# Mutations in a nanobody modelled against a Xanthomonas DUF6881 domain-containing protein

Target, a DUF6881 domain-containing protein from Xanthomonas: MKYIDVEWKHQNIDEPTRLVLELDHHRCEIRKLEFFLDGKVGFATRHINSPGTELSSTAIPPLAEVNQSSEFNGVCISAQIFESLWAAHAPVKA

Starting nanobody (VHH), numbered sequentially along the chain: DVQLVESGGGLVQAGGSLRLSCAASGFSSKNYVNYWGRQAPGKGREWVSGINYVFGRKAYASSVKGRFTISRDNAKNTLYLQMNNLKPEDTALYYCVKGPSRRGGLNPRPDDIDYWGQGTQVTVSS

Backbone model:
Amino acid sequence: MKYIDVEWKHQNIDEPTRLVLELDHHRCEIRKLEFFLDGKVGFATRHINSPGTELSSTAIPPLAEVNQSSEFNGVCISAQIFESLWAAHAPVKA
Amino acid sequence: DVQLVESGGGLVQAGGSLRLSCAASGFSSKNYVNYWGRQAPGKGREWVSGINYVFGRKAYASSVKGRFTISRDNAKNTLYLQMNNLKPEDTALYYCVKGPSRRGGLNPRPDDIDYWGQGTQVTVSS
């Protein structure tokens, strides 16, 4: 399992500016948090998601490639940091 | 440096379908945010659709939502726009546009876009 925290630099209220992802060994999304400019937080799992947030159907490129775009700034994070963010923003039953 | 080649336009009857393609011979693999725009006769350029391929997010102008589908094939470095249930008001020159746009995320204002290709003409007859 890998965990990443990615900033997406823009000023559009309808798109997330921060995405926090749990990835499997093939870099496919397992759990996802999306943070929006207005303070809303979306979540997604394989079984349940908030409106407007879904797991991607494609594997996430390596962070070194993502970070070459001036729009993105991604870092690896620990499972502990991810679980803390998940507990704060996602429903308990999900 | 980047060459954007739009194709797939043509004349079609109202209610018909077309699939536009944009091949980018100079696209960096790092350009994960892409857009389609259009310009109708006598009107300004408008944003049609955007895609963030990294996170699977897509957005559409309200006038095309439910009828148009944006997609990207990274292996071919090709951006697509599937257009269904076409209407005469969809008649326009369609452009693919290189991102990124920090201001717009997926729906930048046309004035924030510095590069528009030559475009492919879509004409929808009634």
């Amino acid at each position: 399992m890998k965990y990443i925290d990615v900033e997406w630099k823009h000023q559009n209220i309808d798109e997330p500016t921060r995405l926090v992802l749990e990835l499997d060994h093939h870099r496919c999304e397992i759990r996802k948090l999306e943070f929006f400019l207005d303070g809303k937080v979306g979540f997604a799992t394989r079984h349940i998601n908030s409106p407007g947030t879904e797991l991607s159907s494609t594997a996430i490129p390596p962070l070194a490639e993502v970070n070459q775009s001036s729009e993105f700034n991604g870092v690896c994070i620990s499972a502990q940091i991810f679980e803390s963010l998940w507990a704060a923003h996602a429903p308990v039953k999900a | 440096d980047v060459q954007l080649v739009e194709s797939g336009g043509g004349l079609v009857q109202a209610g018909g379908s077309l699939r536009l393609s944009c091949a980018a011979s100079g696209f960096s693999s790092k350009n994960y945010v892409n857009y389609w725009g259009r310009q109708a006769p006598g009107k300004g350029r408008e944003w049609v659709s955007g895609i963030n391929y990294v996170f699977g997010r897509k957005a559409y102008a309200s006038s095309v939502k439910g009828r148009f589908t944006i997609s990207r094939d990274n292996a071919k470095n090709t951006l697509y726009l599937q257009m269904n249930n076409l209407k005469p008001e969809d008649t326009a020159l369609y452009y693919c546009v290189k991102g990124p746009s920090r201001r717009g995320g997926l729906n930048p204002r046309p004035d924030d876009i510095d590069y528009w290709g030559q475009g492919t003409q879509v004409t929808v007859s009634s």

All structures and binding effects described here were predicted by computation, and none was measured experimentally.

## 1. R102->G + N107->G

In the starting nanobody, the first parent, CDR3 residue R102 had no stable target contact, while N107 hydrogen-bonded to target N12. The pair of mutations was computed to be neutral, so the parent was retained. The pose shifted: the N12 bond disappeared, but the G102 backbone and binder S101 bonded to target E71, possibly offsetting the losses.

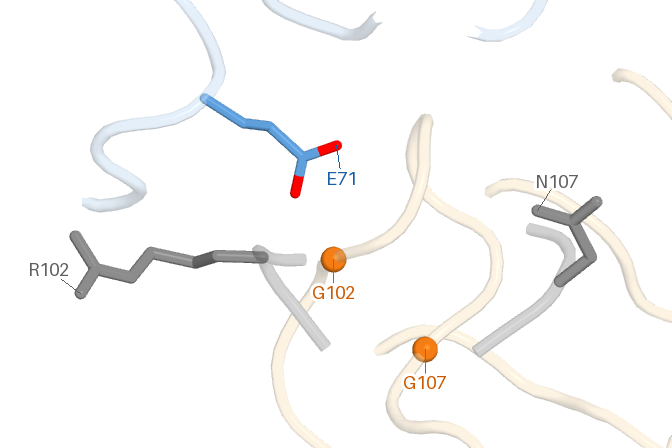
R102->G + N107->G near target E71, with the parent overlaid on the new pose, old side chains in gray, new ones in orange and target residues in blue. Each close-up shows one of several predicted models, with close polar atoms joined by dashes; the text counts only contacts that most of the models share.

## 2. A59->G + G104->N

Binder A59 (CDR2) grazed target E15, and G104 (CDR3) grazed target N12. The computed effect was unfavorable. G59 lost its contact and N104 remained marginal, while packing against target W8, Q68 and E71 was lost elsewhere. Altered backbone flexibility at either site may have been responsible.

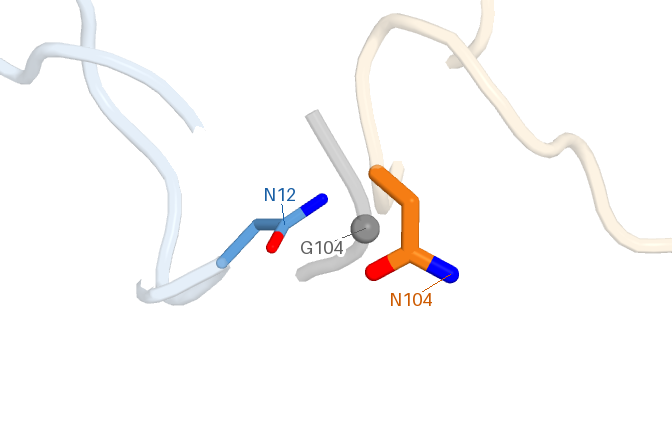
G104->N beside target N12.

## 3. V33->G

V33, in CDR1, rested against target E71. Removing its side chain was computed to be unfavorable. G33 made no lasting contact, and binder P100 and L106 parted from target E71 and W8. Despite new CDR2 contacts with target E65 and V66, the result suggested that valine helped support the neighboring CDR3.

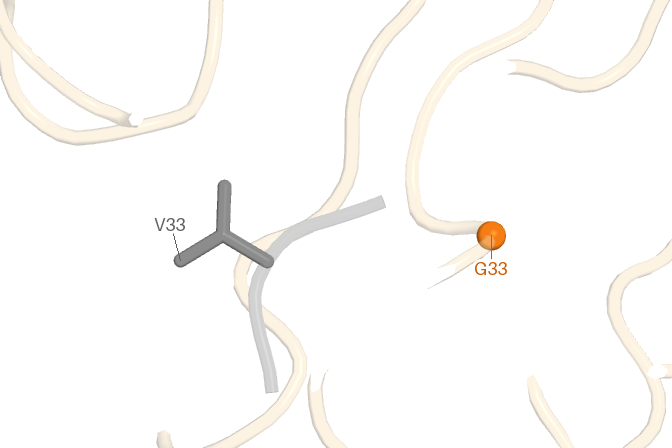
V33->G, with the parent overlaid on the new pose and no target residue near enough to draw.

## 4. F55->Y + N107->H

CDR2 residue F55 lay against target V6, L19, L21 and F72 and made a backbone hydrogen bond to target K32; binder N107 bonded to target N12. Together, the mutations were computed to be unfavorable. The nanobody adopted a different pose, with Y55 disengaged and H107 against target W8 and E71, hydrogen-bonding to the latter. The nonpolar patch may have resisted the tyrosine hydroxyl, although neither mutation was isolated.

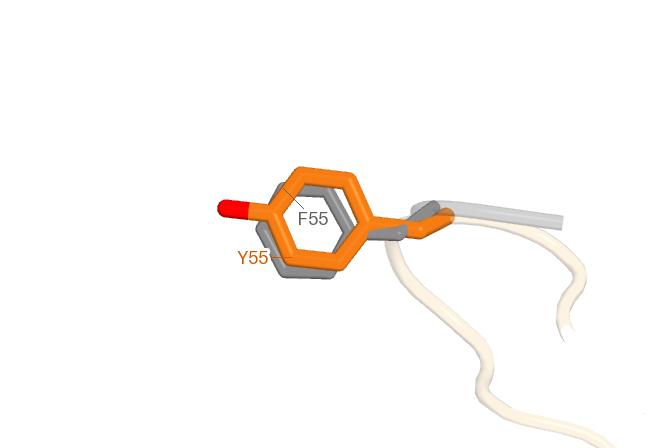
F55->Y, with the parent overlaid on the new pose and no target residue near enough to draw.

## 5. S101->R

S101, in CDR3, had no persistent partner on the target. Arginine here was computed to make little difference, and the parent was kept. R101 also found no partner. New packing against target W8, K9 and H10 elsewhere may have balanced the loss of contact between binder P100 and target E71.

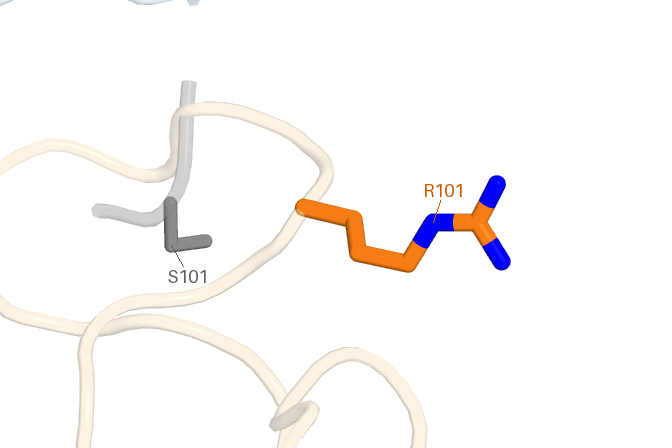
S101->R, with the parent overlaid on the new pose and no target residue near enough to draw.

## 6. R102->A + R103->D

In CDR3, R102 lacked a stable contact, and R103 shared a backbone-to-backbone hydrogen bond with target Q11. This combination was computed to be unfavorable. A102 and D103 only brushed target E71 and H10, respectively, and the loop lost its bonds to target Q11 and N12. Making CDR3 more negative may have suited this acidic surface poorly.

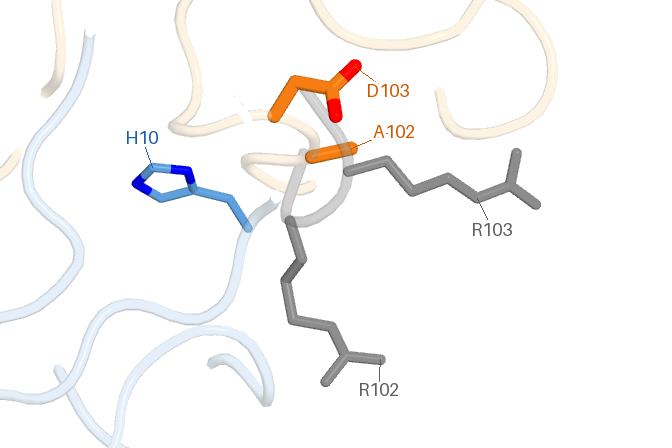
R102->A + R103->D near target H10, with the parent overlaid on the new pose.

## 7. F55->S + K58->H

Both sites lay in CDR2, where F55 occupied the nonpolar patch of target V6, L19, L21 and F72 and K58 had no regular contact. The mutant was computed to be favorable and became the parent. In a shifted pose, S55 sat against target W8 and L19 and kept the backbone bond to target K32, while H58 hydrogen-bonded to target E54. Binder K30, N31 and Y53 gained packing against target E65, S69 and P61, respectively, though a few earlier contacts lapsed. The smaller residue may have let CDR2 settle differently, but its contribution could not be separated from that of H58.

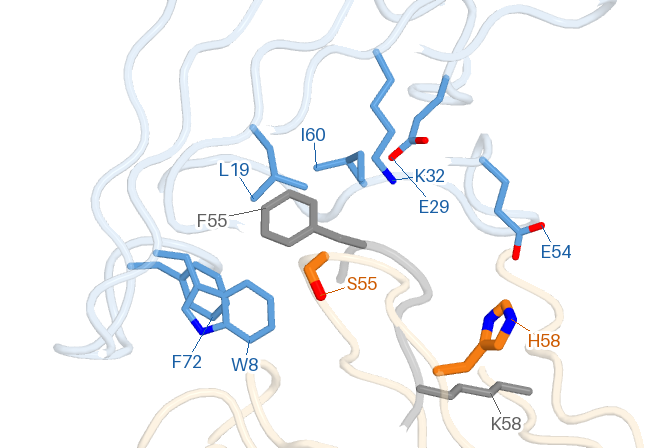
F55->S + K58->H among target W8, L19, E29, K32, E54, I60 and F72.

## 8. N31->Q + V54->F

N31 (CDR1) bonded to the backbone of target V66 and leaned on target S69; V54 (CDR2) nestled against target V66 and F72. The result was computed to be strongly unfavorable. Q31 kept only glancing contacts. F54 reached further, to target I4, V6, L19 and I60, but binder S55 and R57 left target W8, and the bond from binder S101 to target E71 broke. The bulky ring may have displaced its neighbors, though the lost N31 bond could also have mattered.

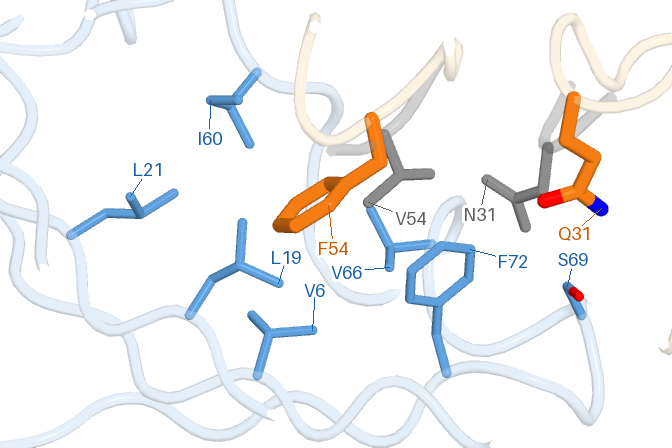
N31->Q + V54->F among target V6, L19, L21, I60, V66, S69 and F72.

## 9. N52->G + S55->Q

CDR2 residues N52 and S55 both touched target W8, and S55 also met target L19 and K32. The two mutations were computed to be markedly unfavorable. No reliable binding arrangement emerged, so new contacts could not be assigned. Lost support for the tryptophan and a long polar side chain at position 55 were both plausible causes.

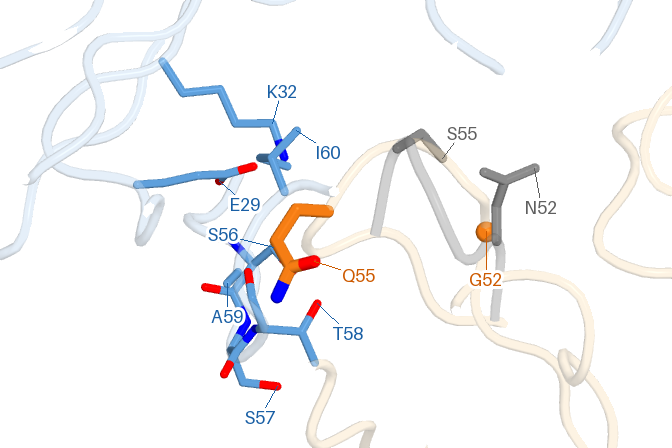
N52->G + S55->Q overlaid on the parent's pose, near target E29, K32 and S56 through I60.

## 10. G105->Q

G105, in CDR3, made only slight contact with target N12. Glutamine was computed to be neutral, leaving the parent in place. Q105 formed no lasting contact, and binder K30 lost its packing against target E65. The position apparently had room for a side chain, but this one added nothing.

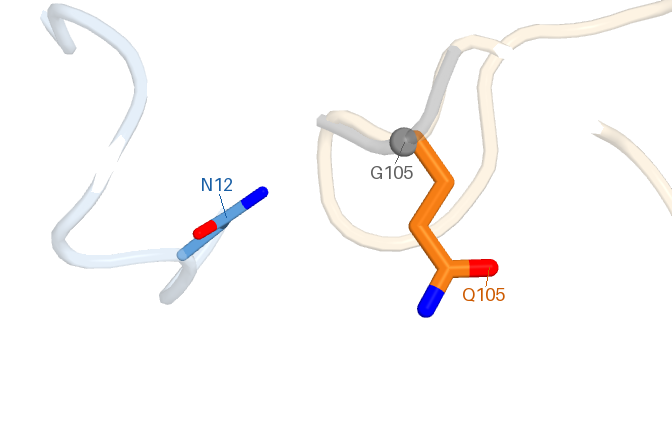
G105->Q beside target N12.

## 11. S101->R

In the current parent, CDR3 residue S101 hydrogen-bonded to target E71. The computed effect of arginine was negligible, and the parent stood. R101 formed a salt bridge with the same glutamate, and binder R103 also settled against it, while binder N31 left target S69. One polar interaction had probably just replaced another of similar value.

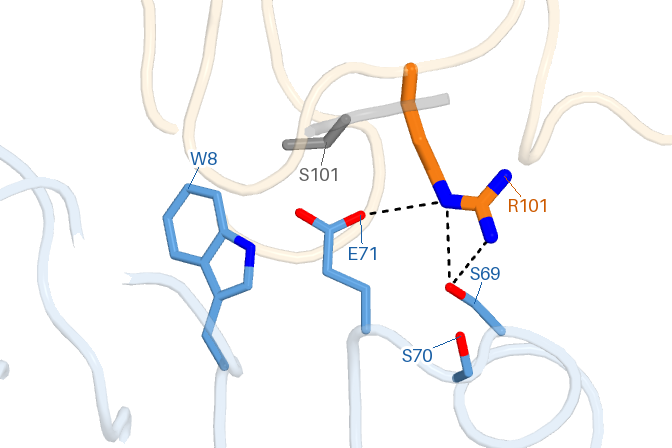
S101->R near target W8, S69, S70 and E71.

## 12. R57->H

CDR2 residue R57 lay against target W8, E15, P16, E34 and F36, formed salt bridges with both glutamates, and bonded to the backbones of target D14 and G52. Histidine was computed to be highly unfavorable. The complex could not be modelled with confidence. Shorter and mostly uncharged, histidine presumably could not reproduce this network.

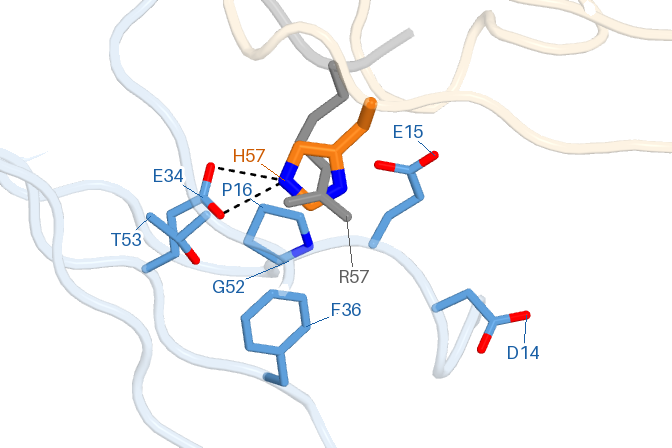
R57->H among target D14, E15, P16, E34, F36, G52 and T53.

## 13. G56->R + G104->R

G56 (CDR2) skimmed target S56, and the backbone of G104 (CDR3) bonded to target N12. Introducing both arginines was computed to be strongly unfavorable. The mutant had no dependable pose. Either glycine may have provided a tight fit or a backbone conformation unavailable to larger residues.

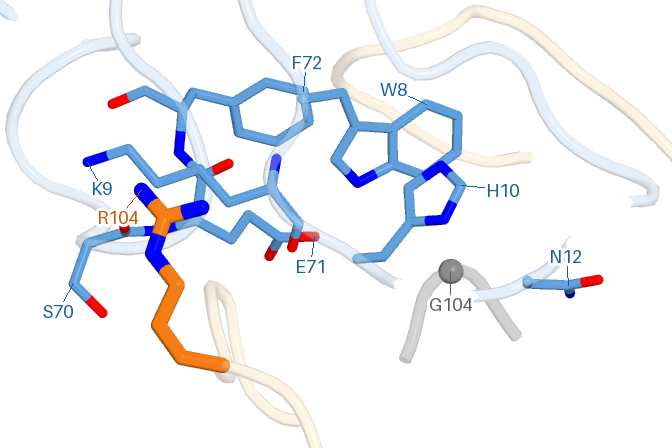
G104->R overlaid on the parent's pose, near target W8, K9, H10, N12, S70, E71 and F72.

## 14. Y53->D

The ring of CDR2 residue Y53 lay against target P61. Aspartate was computed to be unfavorable. D53 scarcely reached the proline, and binder K30 and N31 lost their packing against target E65 and S69. The mutation probably cost useful aromatic–proline contact while placing negative charge near target E65.

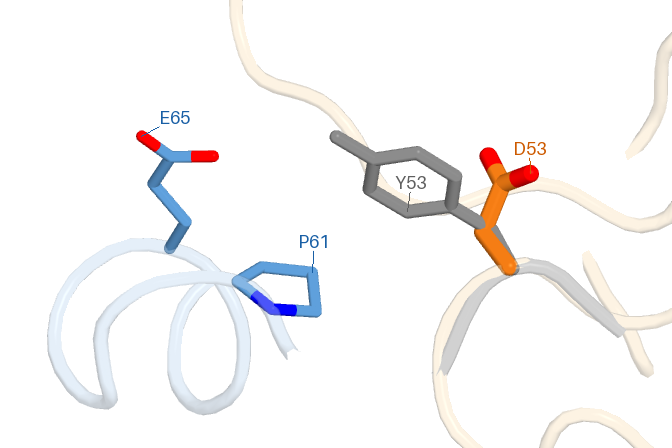
Y53->D near target P61 and E65.

## 15. V54->K

V54, in CDR2, made nonpolar contacts with target V66 and F72. For lysine, the computed effect was severely unfavorable. No trustworthy pose was obtained. A long, charged side chain likely fitted poorly in a hydrophobic site that accommodated compact valine.

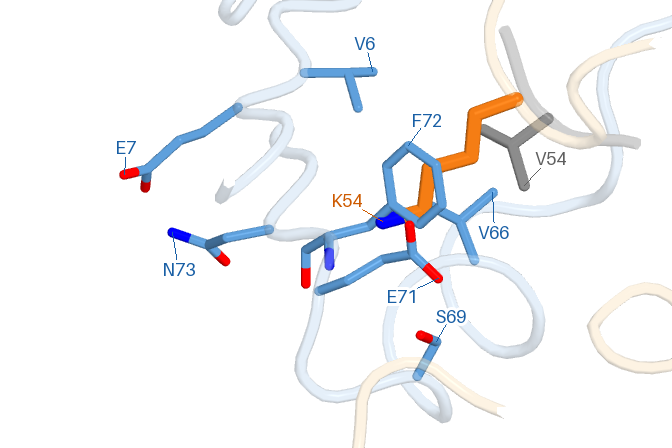
V54->K overlaid on the parent's pose, near target V6, V66, S69, E71 and F72.

## 16. G105->H

CDR3 residue G105 lay at the fringe of target N12. Histidine was computed to be favorable, and this mutant became the parent. H105 rested against N12, while binder R103 gained packing against target H10 and hydrogen bonds to the backbone and side chain of target S70. The flat imidazole may have steadied the loop in a way that flexible glutamine had not.

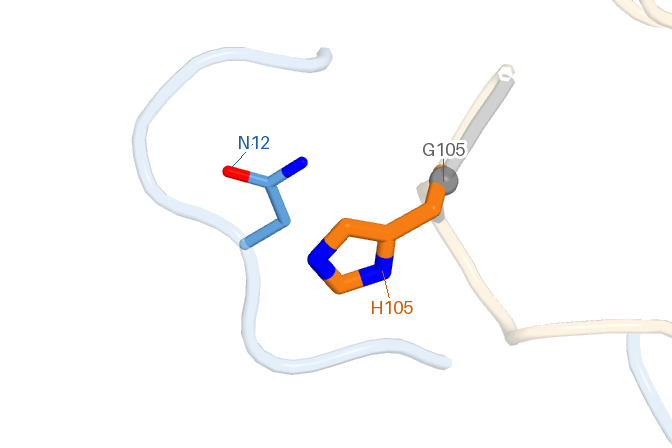
G105->H beside target N12.

## 17. R57->M

In CDR2, R57 still bridged target E15 and E34, bonded to the backbone of target G52, and lay along target W8, P16 and F36. The exchange for methionine was computed to be very unfavorable. The model gave no credible placement of the nanobody. Together with the histidine result, this suggested that the site needed arginine's charged, hydrogen-bonding tip as well as its length.

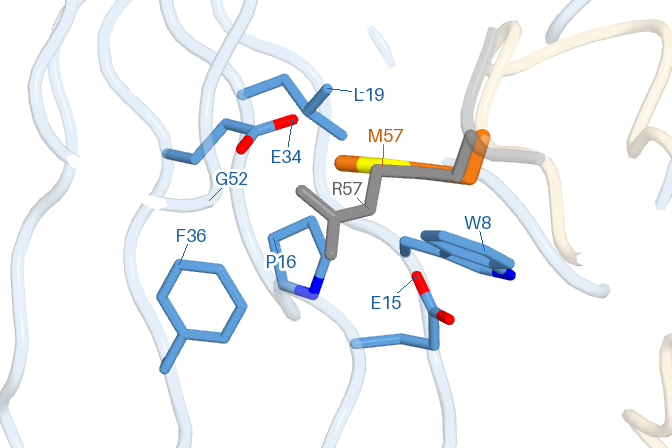
R57->M overlaid on the parent's pose, among target W8, E15, P16, L19, E34, F36 and G52.

## 18. G104->Q

G104 linked CDR3 to target N12 through a backbone hydrogen bond. Adding a glutamine side chain was computed to be strongly unfavorable. Q104 lay against target E71 and F72 instead, and binder R103 lost its contacts with target H10 and S70. Glycine probably permitted the loop's preferred shape, consistent with the earlier double mutants carrying asparagine or arginine here.

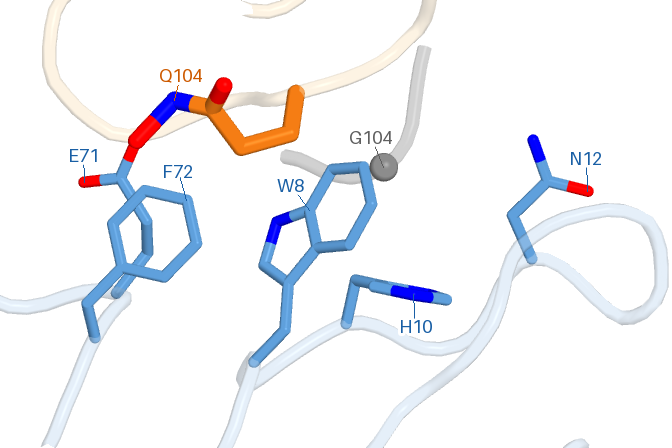
G104->Q among target W8, H10, N12, E71 and F72.

## 19. S55->K

CDR2 residue S55 was tucked against target W8 and L19. Lysine was computed to be sharply unfavorable, and the pose became too uncertain to interpret. Since phenylalanine had been accommodated in the starting pose, size alone was an unlikely explanation. A charge beside nonpolar residues and target K32 may have been the greater difficulty.

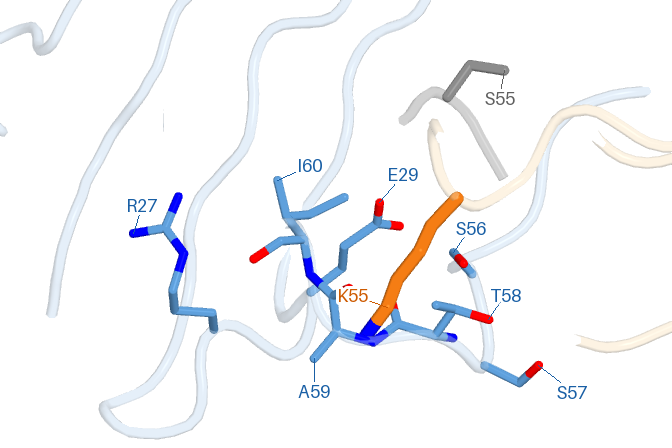
S55->K overlaid on the parent's pose, near target R27, E29 and S56 through I60.

## Final design and target preferences

The best design carried F55->S + K58->H + G105->H. It was computed to be far more favorable than the starting nanobody, and its interface was predicted with moderate confidence.

Final nanobody: DVQLVESGGGLVQAGGSLRLSCAASGFSSKNYVNYWGRQAPGKGREWVSGINYVSGRHAYASSVKGRFTISRDNAKNTLYLQMNNLKPEDTALYYCVKGPSRRGHLNPRPDDIDYWGQGTQVTVSS

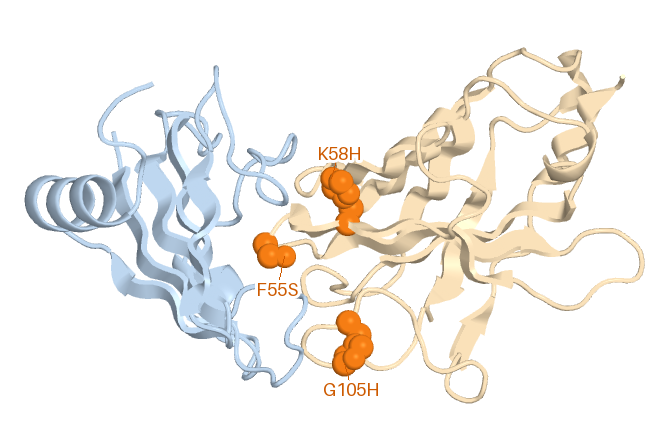
The final complex, with the target in pale blue, the nanobody in pale orange and the side chains that differ from the start as orange spheres.

The predictions favored an interface centered on CDR2. Binder R57 supplied a long, positively charged side chain for target E15 and E34, while aromatic Y53 covered target P61 and compact, nonpolar V54 met target V66 and F72. Small S55, against target W8 and L19, was favored jointly with H58, a hydrogen-bond partner for target E54. Binder N52 also touched target W8, and framework R72 and N74 bonded to target T58 and A59, but none of these was mutated on its own.

In CDR3, the predictions favored glycine at 104 and histidine at 105, both engaging target N12, with binder R103 reaching target H10, S70 and E71. Binder position 101 accepted either serine or arginine opposite target E71.

They argued against replacing binder R57, placing lysine at 54 or 55 or aspartate at 53, stripping the side chain from V33, and adding one at 104. Extra contacts or a new salt bridge did not necessarily improve predicted binding; this target appeared to favor side chains that fitted without dislodging their neighbors.